# Substitutions in an antibody against an Immunity protein 35 domain

A surface that mixes acidic side chains, exposed hydrophobic groups and glycine-containing loops poses an awkward chemical problem. A binder has to cover the greasy parts without stranding a charge or a backbone polar group away from water. This was the character of the site on the target, an Immunity protein 35 domain-containing protein from an unclassified Novosphingobium. All structures and binding outcomes here were computed, and none was measured in an assay.

Target sequence: MSSRRAPIPPLMLELSKLIVQIYRRQTMRRAFASFLVEKEREMGEHLSLAKGPDRLSTGWVFYYQSRAYVETSSINEMLVGHGPVIVADDGRVIEGSSMDRDPEEMLKR

Starting antibody Fv: VH: EVKLLESGGGLVKPGGSLKLSCTASGITLSEGRQSWVRQIPEKRLEWVASISGLGKARYPDSVAGRFTISRDNVRNILYLQMSSLRSEDTALYYCARGNFLDYWGQGTLVTVSS VL: DIVMTQAAFSNPVTLGTSASISCRSTKSLVWMGVINALYWYLQKPGQSPQLLIYQASNRASGVPNRFSSSGSGTDFTLRISRVEAEDVGVYYCAQLLEYPYTFGGGTKLEIK

Backbone model:
Amino acid sequence: MSSRRAPIPPLMLELSKLIVQIYRRQTMRRAFASFLVEKEREMGEHLSLAKGPDRLSTGWVFYYQSRAYVETSSINEMLVGHGPVIVADDGRVIEGSSMDRDPEEMLKR
Amino acid sequence: EVKLLESGGGLVKPGGSLKLSCTASGITLSEGRQSWVRQIPEKRLEWVASISGLGKARYPDSVAGRFTISRDNVRNILYLQMSSLRSEDTALYYCARGNFLDYWGQGTLVTVSS
Amino acid sequence: DIVMTQAAFSNPVTLGTSASISCRSTKSLVWMGVINALYWYLQKPGQSPQLLIYQASNRASGVPNRFSSSGSGTDFTLRISRVEAEDVGVYYCAQLLEYPYTFGGGTKLEIK
């Protein structure tokens, strides 16, 4: 059974692509923000985005640190022992360990 | 200049309690992590407590349930409440600051003996 | 728990010569592939410990450049070139990667 379709004007198609990109970026940022709030509770530290988000093949990678380190660059405020955080395009949030160095390998999990 | 000064050590019988203080100047304790580390004379150092900037406390199993780290942010004083003390708790107790323990006080001696 | 192992004594050294102090951990201390959460402290006679090296390779403020550190993962070495009398004391390594934080037993540096 065929559907009735009208051709989408070229400008409307470009606008719909932009809207999808904006929505995906907002969704990705919210997922990381929720992860960070939970991590702050778990660690008992104020945390901030230190690097990223950076694009991967099918997701985004974020690196976080203590807020004090991000604001002052004081090495004494630097946290260690945690890993990168991935928000995959399918919505999964993947927390890396201290041993994870390759975000693309983390996506294969 | 950072200064950390421990006090409150002394002689106590097994099963007793003692509260150590660490008065800080040159830093604001609520902005970071502090720890208590103890030293058995001329021997090992042992971490015994940490408190995070937001107040999360952590302990090793050897003292968990017996020691409580706390902080008075107004007076800028770090505390270690010790209870159910044992002879193996006899040590020199240091307060130390930061994620790297980059400054240590001079220590206060706790002796647990009958 | 991560166990940190040091020999209790270094070989006695002549003033002005080099010394090495080893430290071993039961688990890799590498964070993010590049940072080792290993720290060196010196306790001089009658004093509290002082930080010498942070993150396995960085000298703390005020530490002379004759102190250096190498190693990665589970094996670490502190080197002191041109040992001076003020270097006498006990050297502790520590891991601050994960709780419980743990220290080595200390290595006493002795002068001949």

The prefixes H: and L: mark the antibody's heavy and light chains, and target residues have no prefix. Numbering runs sequentially along each chain and follows no antibody scheme.

## 1. L:Leu97 to Gln

L:Leu97 in CDR-L3 had no assignable contacts, because the starting design could not be placed reliably on the target. The glutamine variant was predicted to bind worse. It also lacked a reliable pose, leaving no structural explanation, and the start remained the running best.

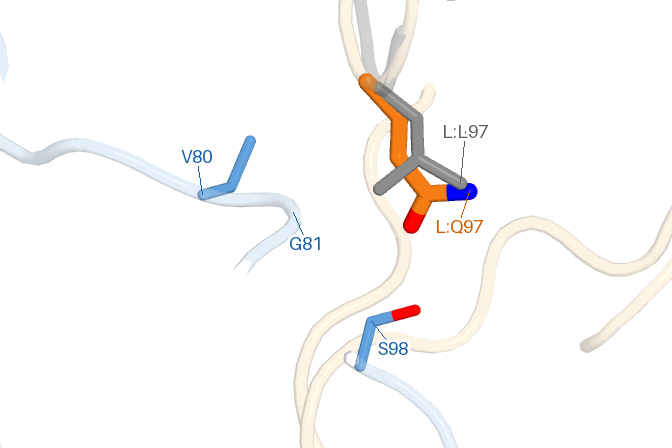
L:Leu97 to Gln, with the old side chain gray, the new one orange, and target Val80, Gly81 and Ser98 blue. In every panel, a dashed line is a polar contact in that particular model; some don't hold up in repeat predictions, and the text doesn't count them.

## 2. H:Gly53 to Lys

Lysine replaced H:Gly53 in CDR-H2, whose contacts were likewise undefined. This design was predicted to bind far better and became the running best. The complex now had a credible pose, with H:Lys53 forming a salt bridge to Glu77. The charge pair probably helped fix the antibody's orientation.

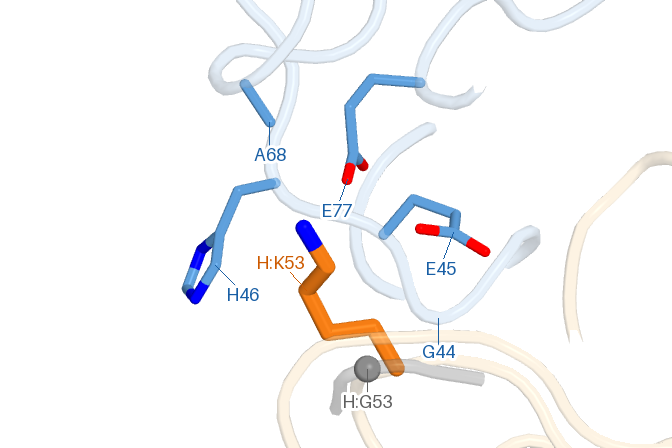
H:Gly53 to Lys, with target Gly44, Glu45, His46, Ala68 and Glu77.

## 3. L:Leu97 to Tyr

In the new pose, L:Leu97 only grazed Val80, Gly81 and Ser98. With tyrosine there, predicted binding was far worse, and leucine stayed. The ring packed against Gly81 and Ser98 and hydrogen-bonded to Ser98, but L:Met32 lost its Gly83 contact and its backbone hydrogen bond with Ser98. The tyrosine seemed to gain its contacts at the expense of CDR-L1.

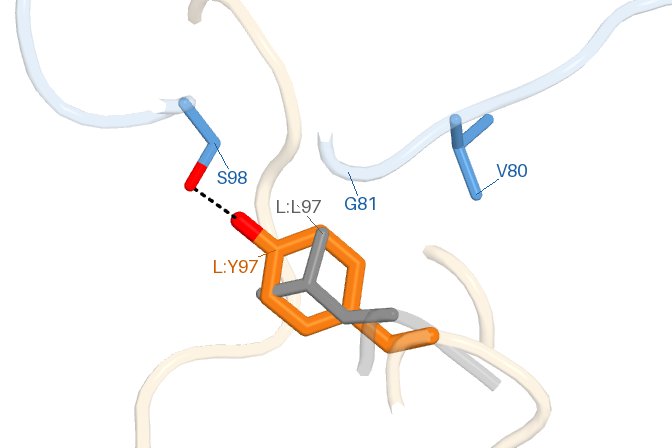
L:Leu97 to Tyr, with target Val80, Gly81 and Ser98.

## 4. L:Ile35 to Pro

L:Ile35 in CDR-L1, which rested against Met78, was changed to proline. The variant was predicted to bind worse and was set aside. Proline made no lasting target contact, and L:Met32 lost its packing on Pro84 and its backbone bond to Ser98. Proline's restricted backbone may have reshaped the loop.

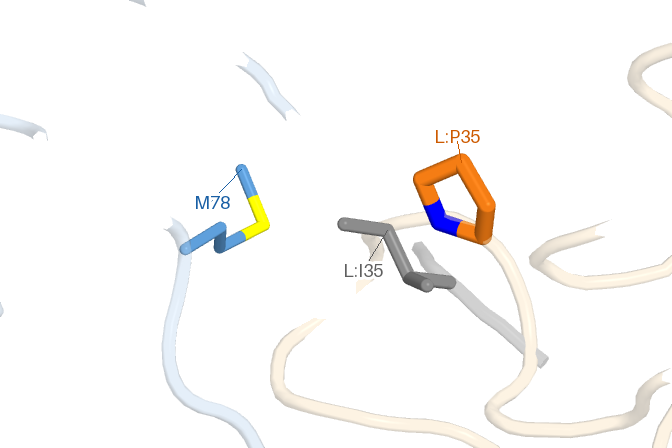
L:Ile35 to Pro, with target Met78.

## 5. L:Tyr54 to Lys

The framework residue L:Tyr54 lay against Ile75. Substituting lysine gave a design predicted to bind worse, so tyrosine was retained. Lysine hydrogen-bonded to Asn76, but H:Phe100 left Ile75 and the H:Lys53 salt bridge disappeared. The new polar contact apparently could not repay the lost hydrophobic cover and charge pairing.

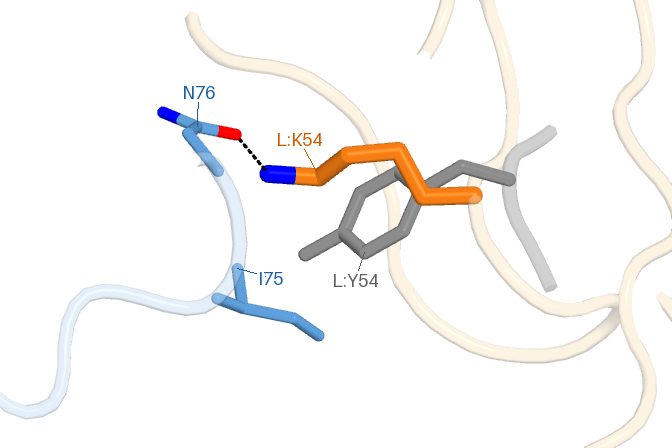
L:Tyr54 to Lys, with target Ile75 and Asn76.

## 6. L:Met32 to Leu

L:Met32 in CDR-L1 touched Tyr63, Gly83 and Pro84 and shared a backbone hydrogen bond with Ser98. The leucine variant was predicted to bind better and was carried forward. Leucine kept the backbone bond and packed against Ser98 itself. Being less flexible than methionine, it may have cost less to hold in place.

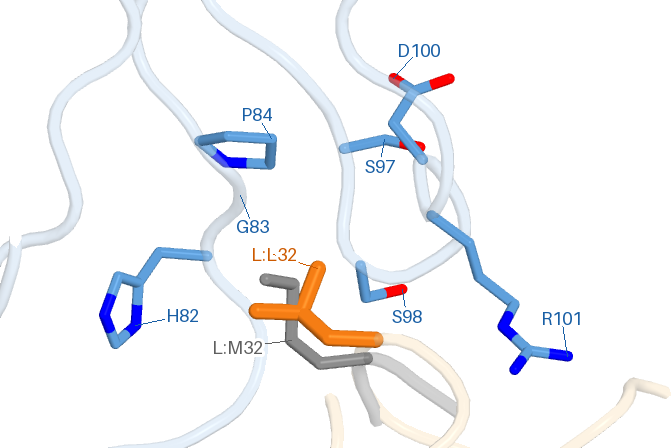
L:Met32 to Leu, with target residues including Gly83, Pro84 and Ser98.

## 7. H:Ser52 to Tyr

H:Ser52 in CDR-H2 sat against Gly44 and hydrogen-bonded to its backbone. Tyrosine made predicted binding worse and was not kept. It packed on Gly44 and Glu45, and H:Lys53 gained contact with Glu45, but the hydrogen bond was gone. A small, well-placed hydroxyl seemed to be worth more than extra surface.

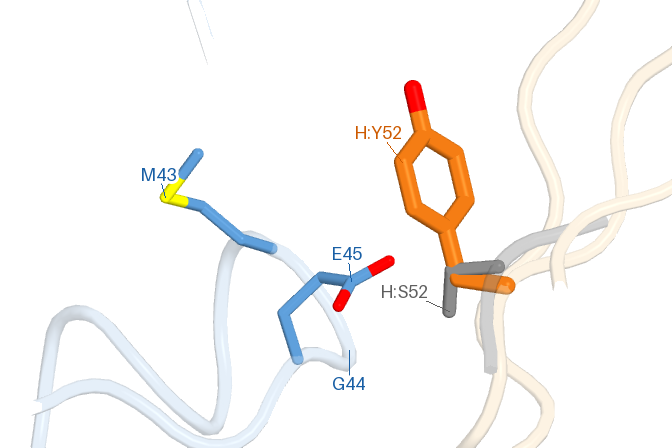
H:Ser52 to Tyr, with target Met43, Gly44 and Glu45.

## 8. H:Leu54 to Gly

H:Leu54 in CDR-H2 lay along Gly44, Glu45 and His46, with a backbone-to-backbone hydrogen bond to Gly44. With glycine in its place, the antibody was predicted to bind far worse, and the substitution was discarded. No dependable pose remained. Glycine probably both removed the packing and loosened the backbone that paired with the target.

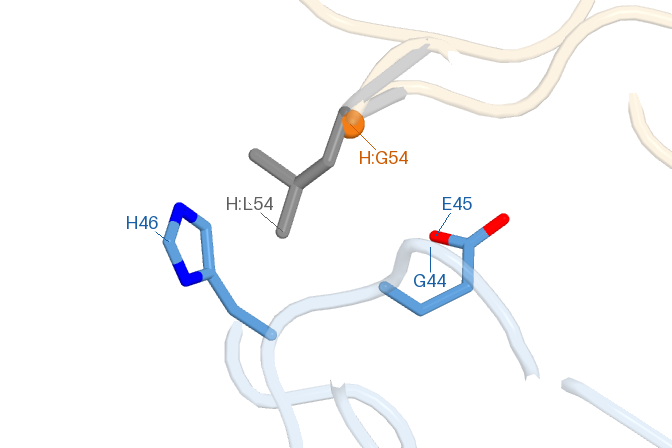
H:Leu54 to Gly, overlaid on the earlier design's pose, with target Gly44, Glu45 and His46.

## 9. H:Arg58 to Ser

H:Arg58 in CDR-H2 donated a hydrogen bond to the backbone of Glu42. The serine variant was predicted to bind about as well, and the running best stood. Serine had no persistent target contact, suggesting that the arginine's bond contributed little.

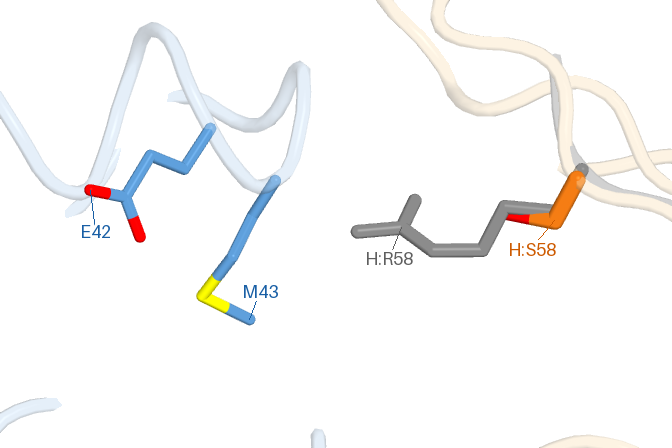
H:Arg58 to Ser, with target Glu42 and Met43.

## 10. L:Gly33 to Glu

Glutamate replaced L:Gly33, a CDR-L1 residue that just brushed Arg101. The result was predicted to bind far worse, so glycine stayed. Despite the nearby positive charge, the variant had no reliable pose. The loop may need a backbone shape that favors glycine, or the acid may have been repelled by Asp100 and Asp102.

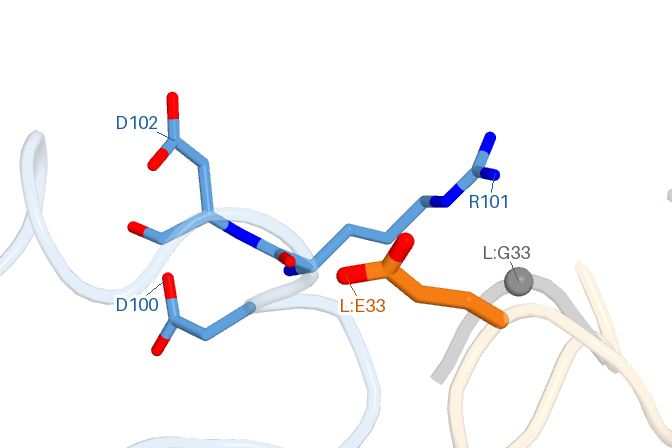
L:Gly33 to Glu, overlaid on the earlier design's pose, with target Asp100, Arg101 and Asp102.

## 11. H:Arg58 to Leu

H:Arg58, still bonded to the Glu42 backbone, was next changed to leucine. Predicted binding was essentially unchanged, and arginine was retained. Like serine, leucine found no stable partner on the target, so the position appeared tolerant of quite different side chains.

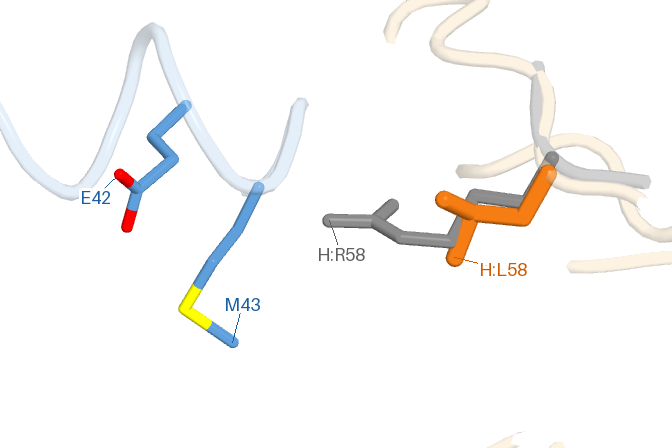
H:Arg58 to Leu, with target Glu42 and Met43.

## 12. L:Leu32 to Ser

L:Leu32 held Ser98 through both packing and a backbone hydrogen bond. The serine version was predicted to bind worse and was dropped. Serine scarcely reached Ser98, and neighboring L:Trp31 lost its contact with Met78. A hydrophobic side chain here probably helps seat the loop, backbone bond included.

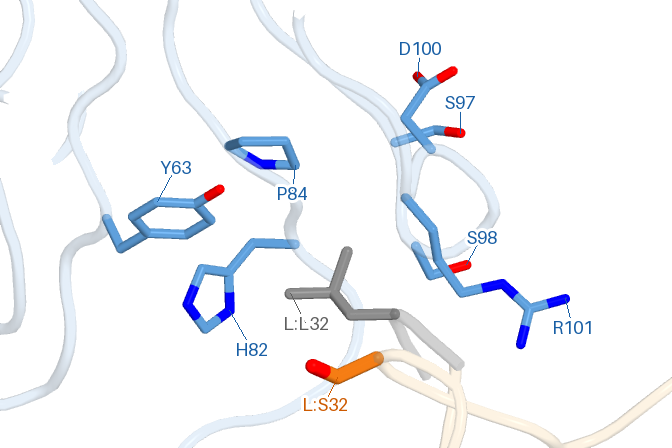
L:Leu32 to Ser, with target residues including Tyr63, Pro84 and Ser98.

## 13. L:Leu97 to Asn

L:Leu97, in light contact with Val80, Gly81, Ser98 and Met99, was replaced by asparagine. This variant was predicted to bind far worse, leaving the running best in place. Asparagine hydrogen-bonded to the Gly81 backbone, but that may not have covered the cost of stripping water from an amide in a partly nonpolar space.

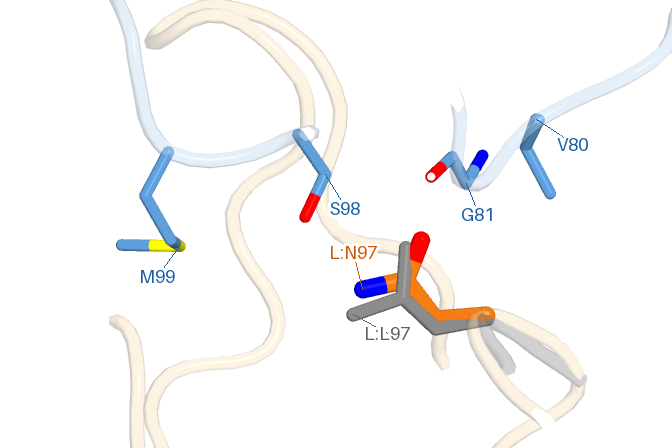
L:Leu97 to Asn, with target Val80, Gly81, Ser98 and Met99.

## 14. L:Ser28 to Val

L:Ser28 in CDR-L1 made only glancing contact with Met99. With valine, the design was predicted to bind much as before, and serine was kept. Valine did pack against Met99, but the contact was perhaps too peripheral to matter.

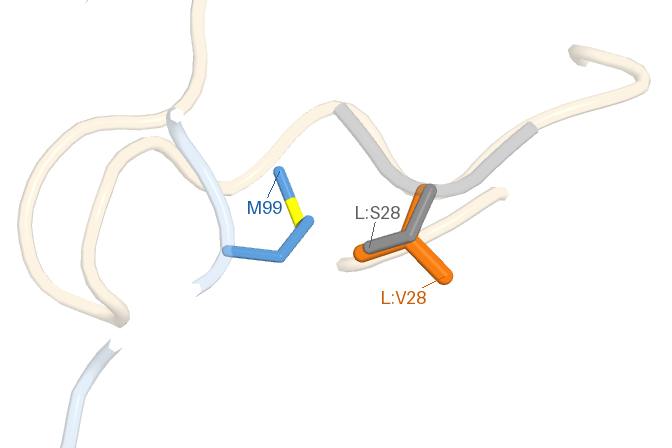
L:Ser28 to Val, with target Met99.

## 15. H:Ser52 to Asp

Aspartate took the place of H:Ser52, which touched Gly44 and bonded to its backbone. Predicted binding became far worse, and serine stayed. The variant could not be placed with confidence. The position likely needs a compact hydrogen-bond donor, whereas a carboxylate cannot donate and would bring negative charge near Glu45.

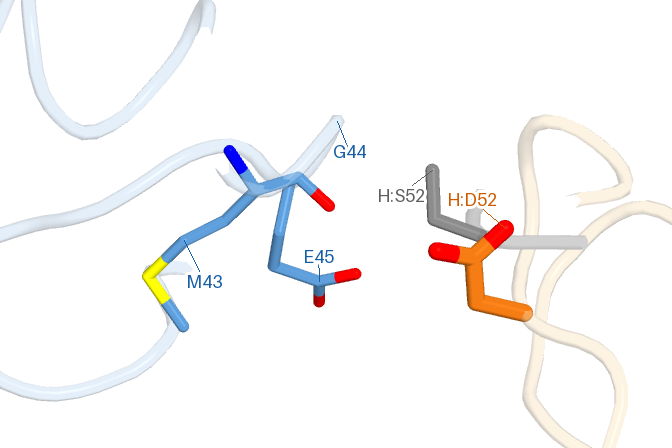
H:Ser52 to Asp, with target Met43, Gly44 and Glu45.

## 16. L:Leu97 to Ala

L:Leu97, still skimming Val80, Gly81, Ser98 and Met99, was trimmed to alanine. The design was predicted to bind far worse and was not adopted. Alanine packed on Val80, while L:Leu32 lost its packing on Ser98. Since larger, smaller and polar replacements all fared worse, leucine's shape probably supported the surrounding loops.

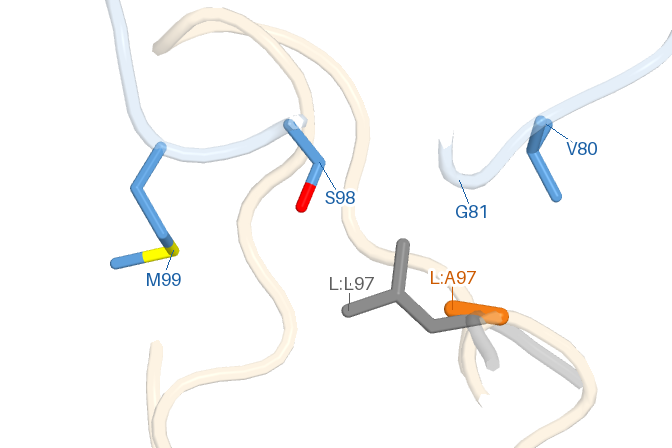
L:Leu97 to Ala, with target Val80, Gly81, Ser98 and Met99.

## 17. L:Val30 to Phe

L:Val30 in CDR-L1 lightly touched Ser98 and Met99. The phenylalanine variant was predicted to bind better and became the running best. The ring only brushed Met99 and Arg101, but L:Leu32 gained packing on Gly83, and L:Ile35 traded Met78 for Val80. The benefit may have come indirectly, through a reseating of the loop.

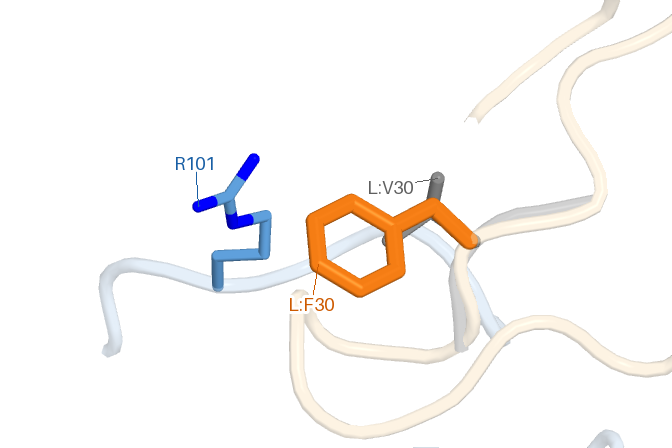
L:Val30 to Phe, with target Arg101.

## The resulting design

The overall best combined H:Gly53 to Lys, L:Met32 to Leu and L:Val30 to Phe. It had a confidently modelled interface and was predicted to bind far better than the start.

Final sequence: VH: EVKLLESGGGLVKPGGSLKLSCTASGITLSEGRQSWVRQIPEKRLEWVASISKLGKARYPDSVAGRFTISRDNVRNILYLQMSSLRSEDTALYYCARGNFLDYWGQGTLVTVSS VL: DIVMTQAAFSNPVTLGTSASISCRSTKSLFWLGVINALYWYLQKPGQSPQLLIYQASNRASGVPNRFSSSGSGTDFTLRISRVEAEDVGVYYCAQLLEYPYTFGGGTKLEIK

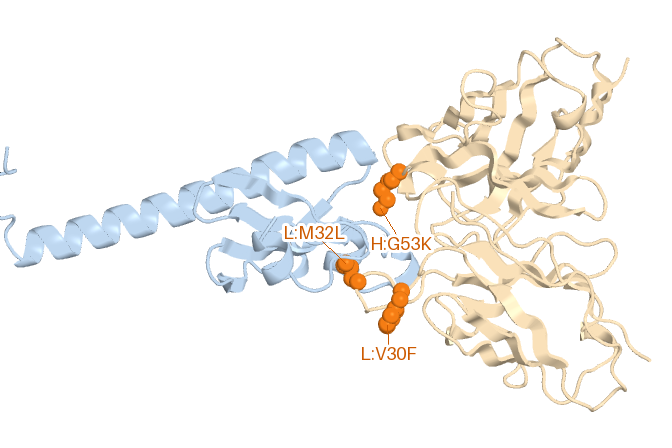
The whole final complex, with the target pale blue, the binder pale orange, and side chains that differ from the start as orange spheres.

## What this target wants from a binder

On the heavy chain, the predictions favored positive charge facing the target's glutamates. H:Lys53 paired with Glu77, and H:Arg33, which was never varied, paired with Glu45. They also favored a close fit to the backbone around Gly44, supplied by the small hydroxyl side chain of H:Ser52 and the hydrophobic bulk of H:Leu54.

On the light chain, the predictions favored nonpolar and aromatic side chains: L:Leu32 against Gly83, Pro84 and Ser98, L:Ile35 against Val80, and L:Tyr54 against Ile75. L:Phe30, L:Gly33 and L:Leu97 were preferred despite making little direct contact.

Other untested residues filled out the modelled interface. L:Trp31 spanned Met78, Val80, Gly81, His82 and Ser98, while H:Phe100 and L:Gln55 helped cover Ile75. H:Asn99 bonded to the backbone of Asn76 and Met78, and H:Lys56 lay against Glu42 and Met43.

The predictions disfavored acid at H:52 or L:33, a bulky ring at H:52, proline at L:35, lysine at L:54, small side chains at H:54 or L:32, and every replacement tried for L:Leu97. They were indifferent to the substitutions at H:58 and L:28. Overall, they favored preserving the backbone pairing with Gly44 and Ser98 over adding contacts that disturbed it.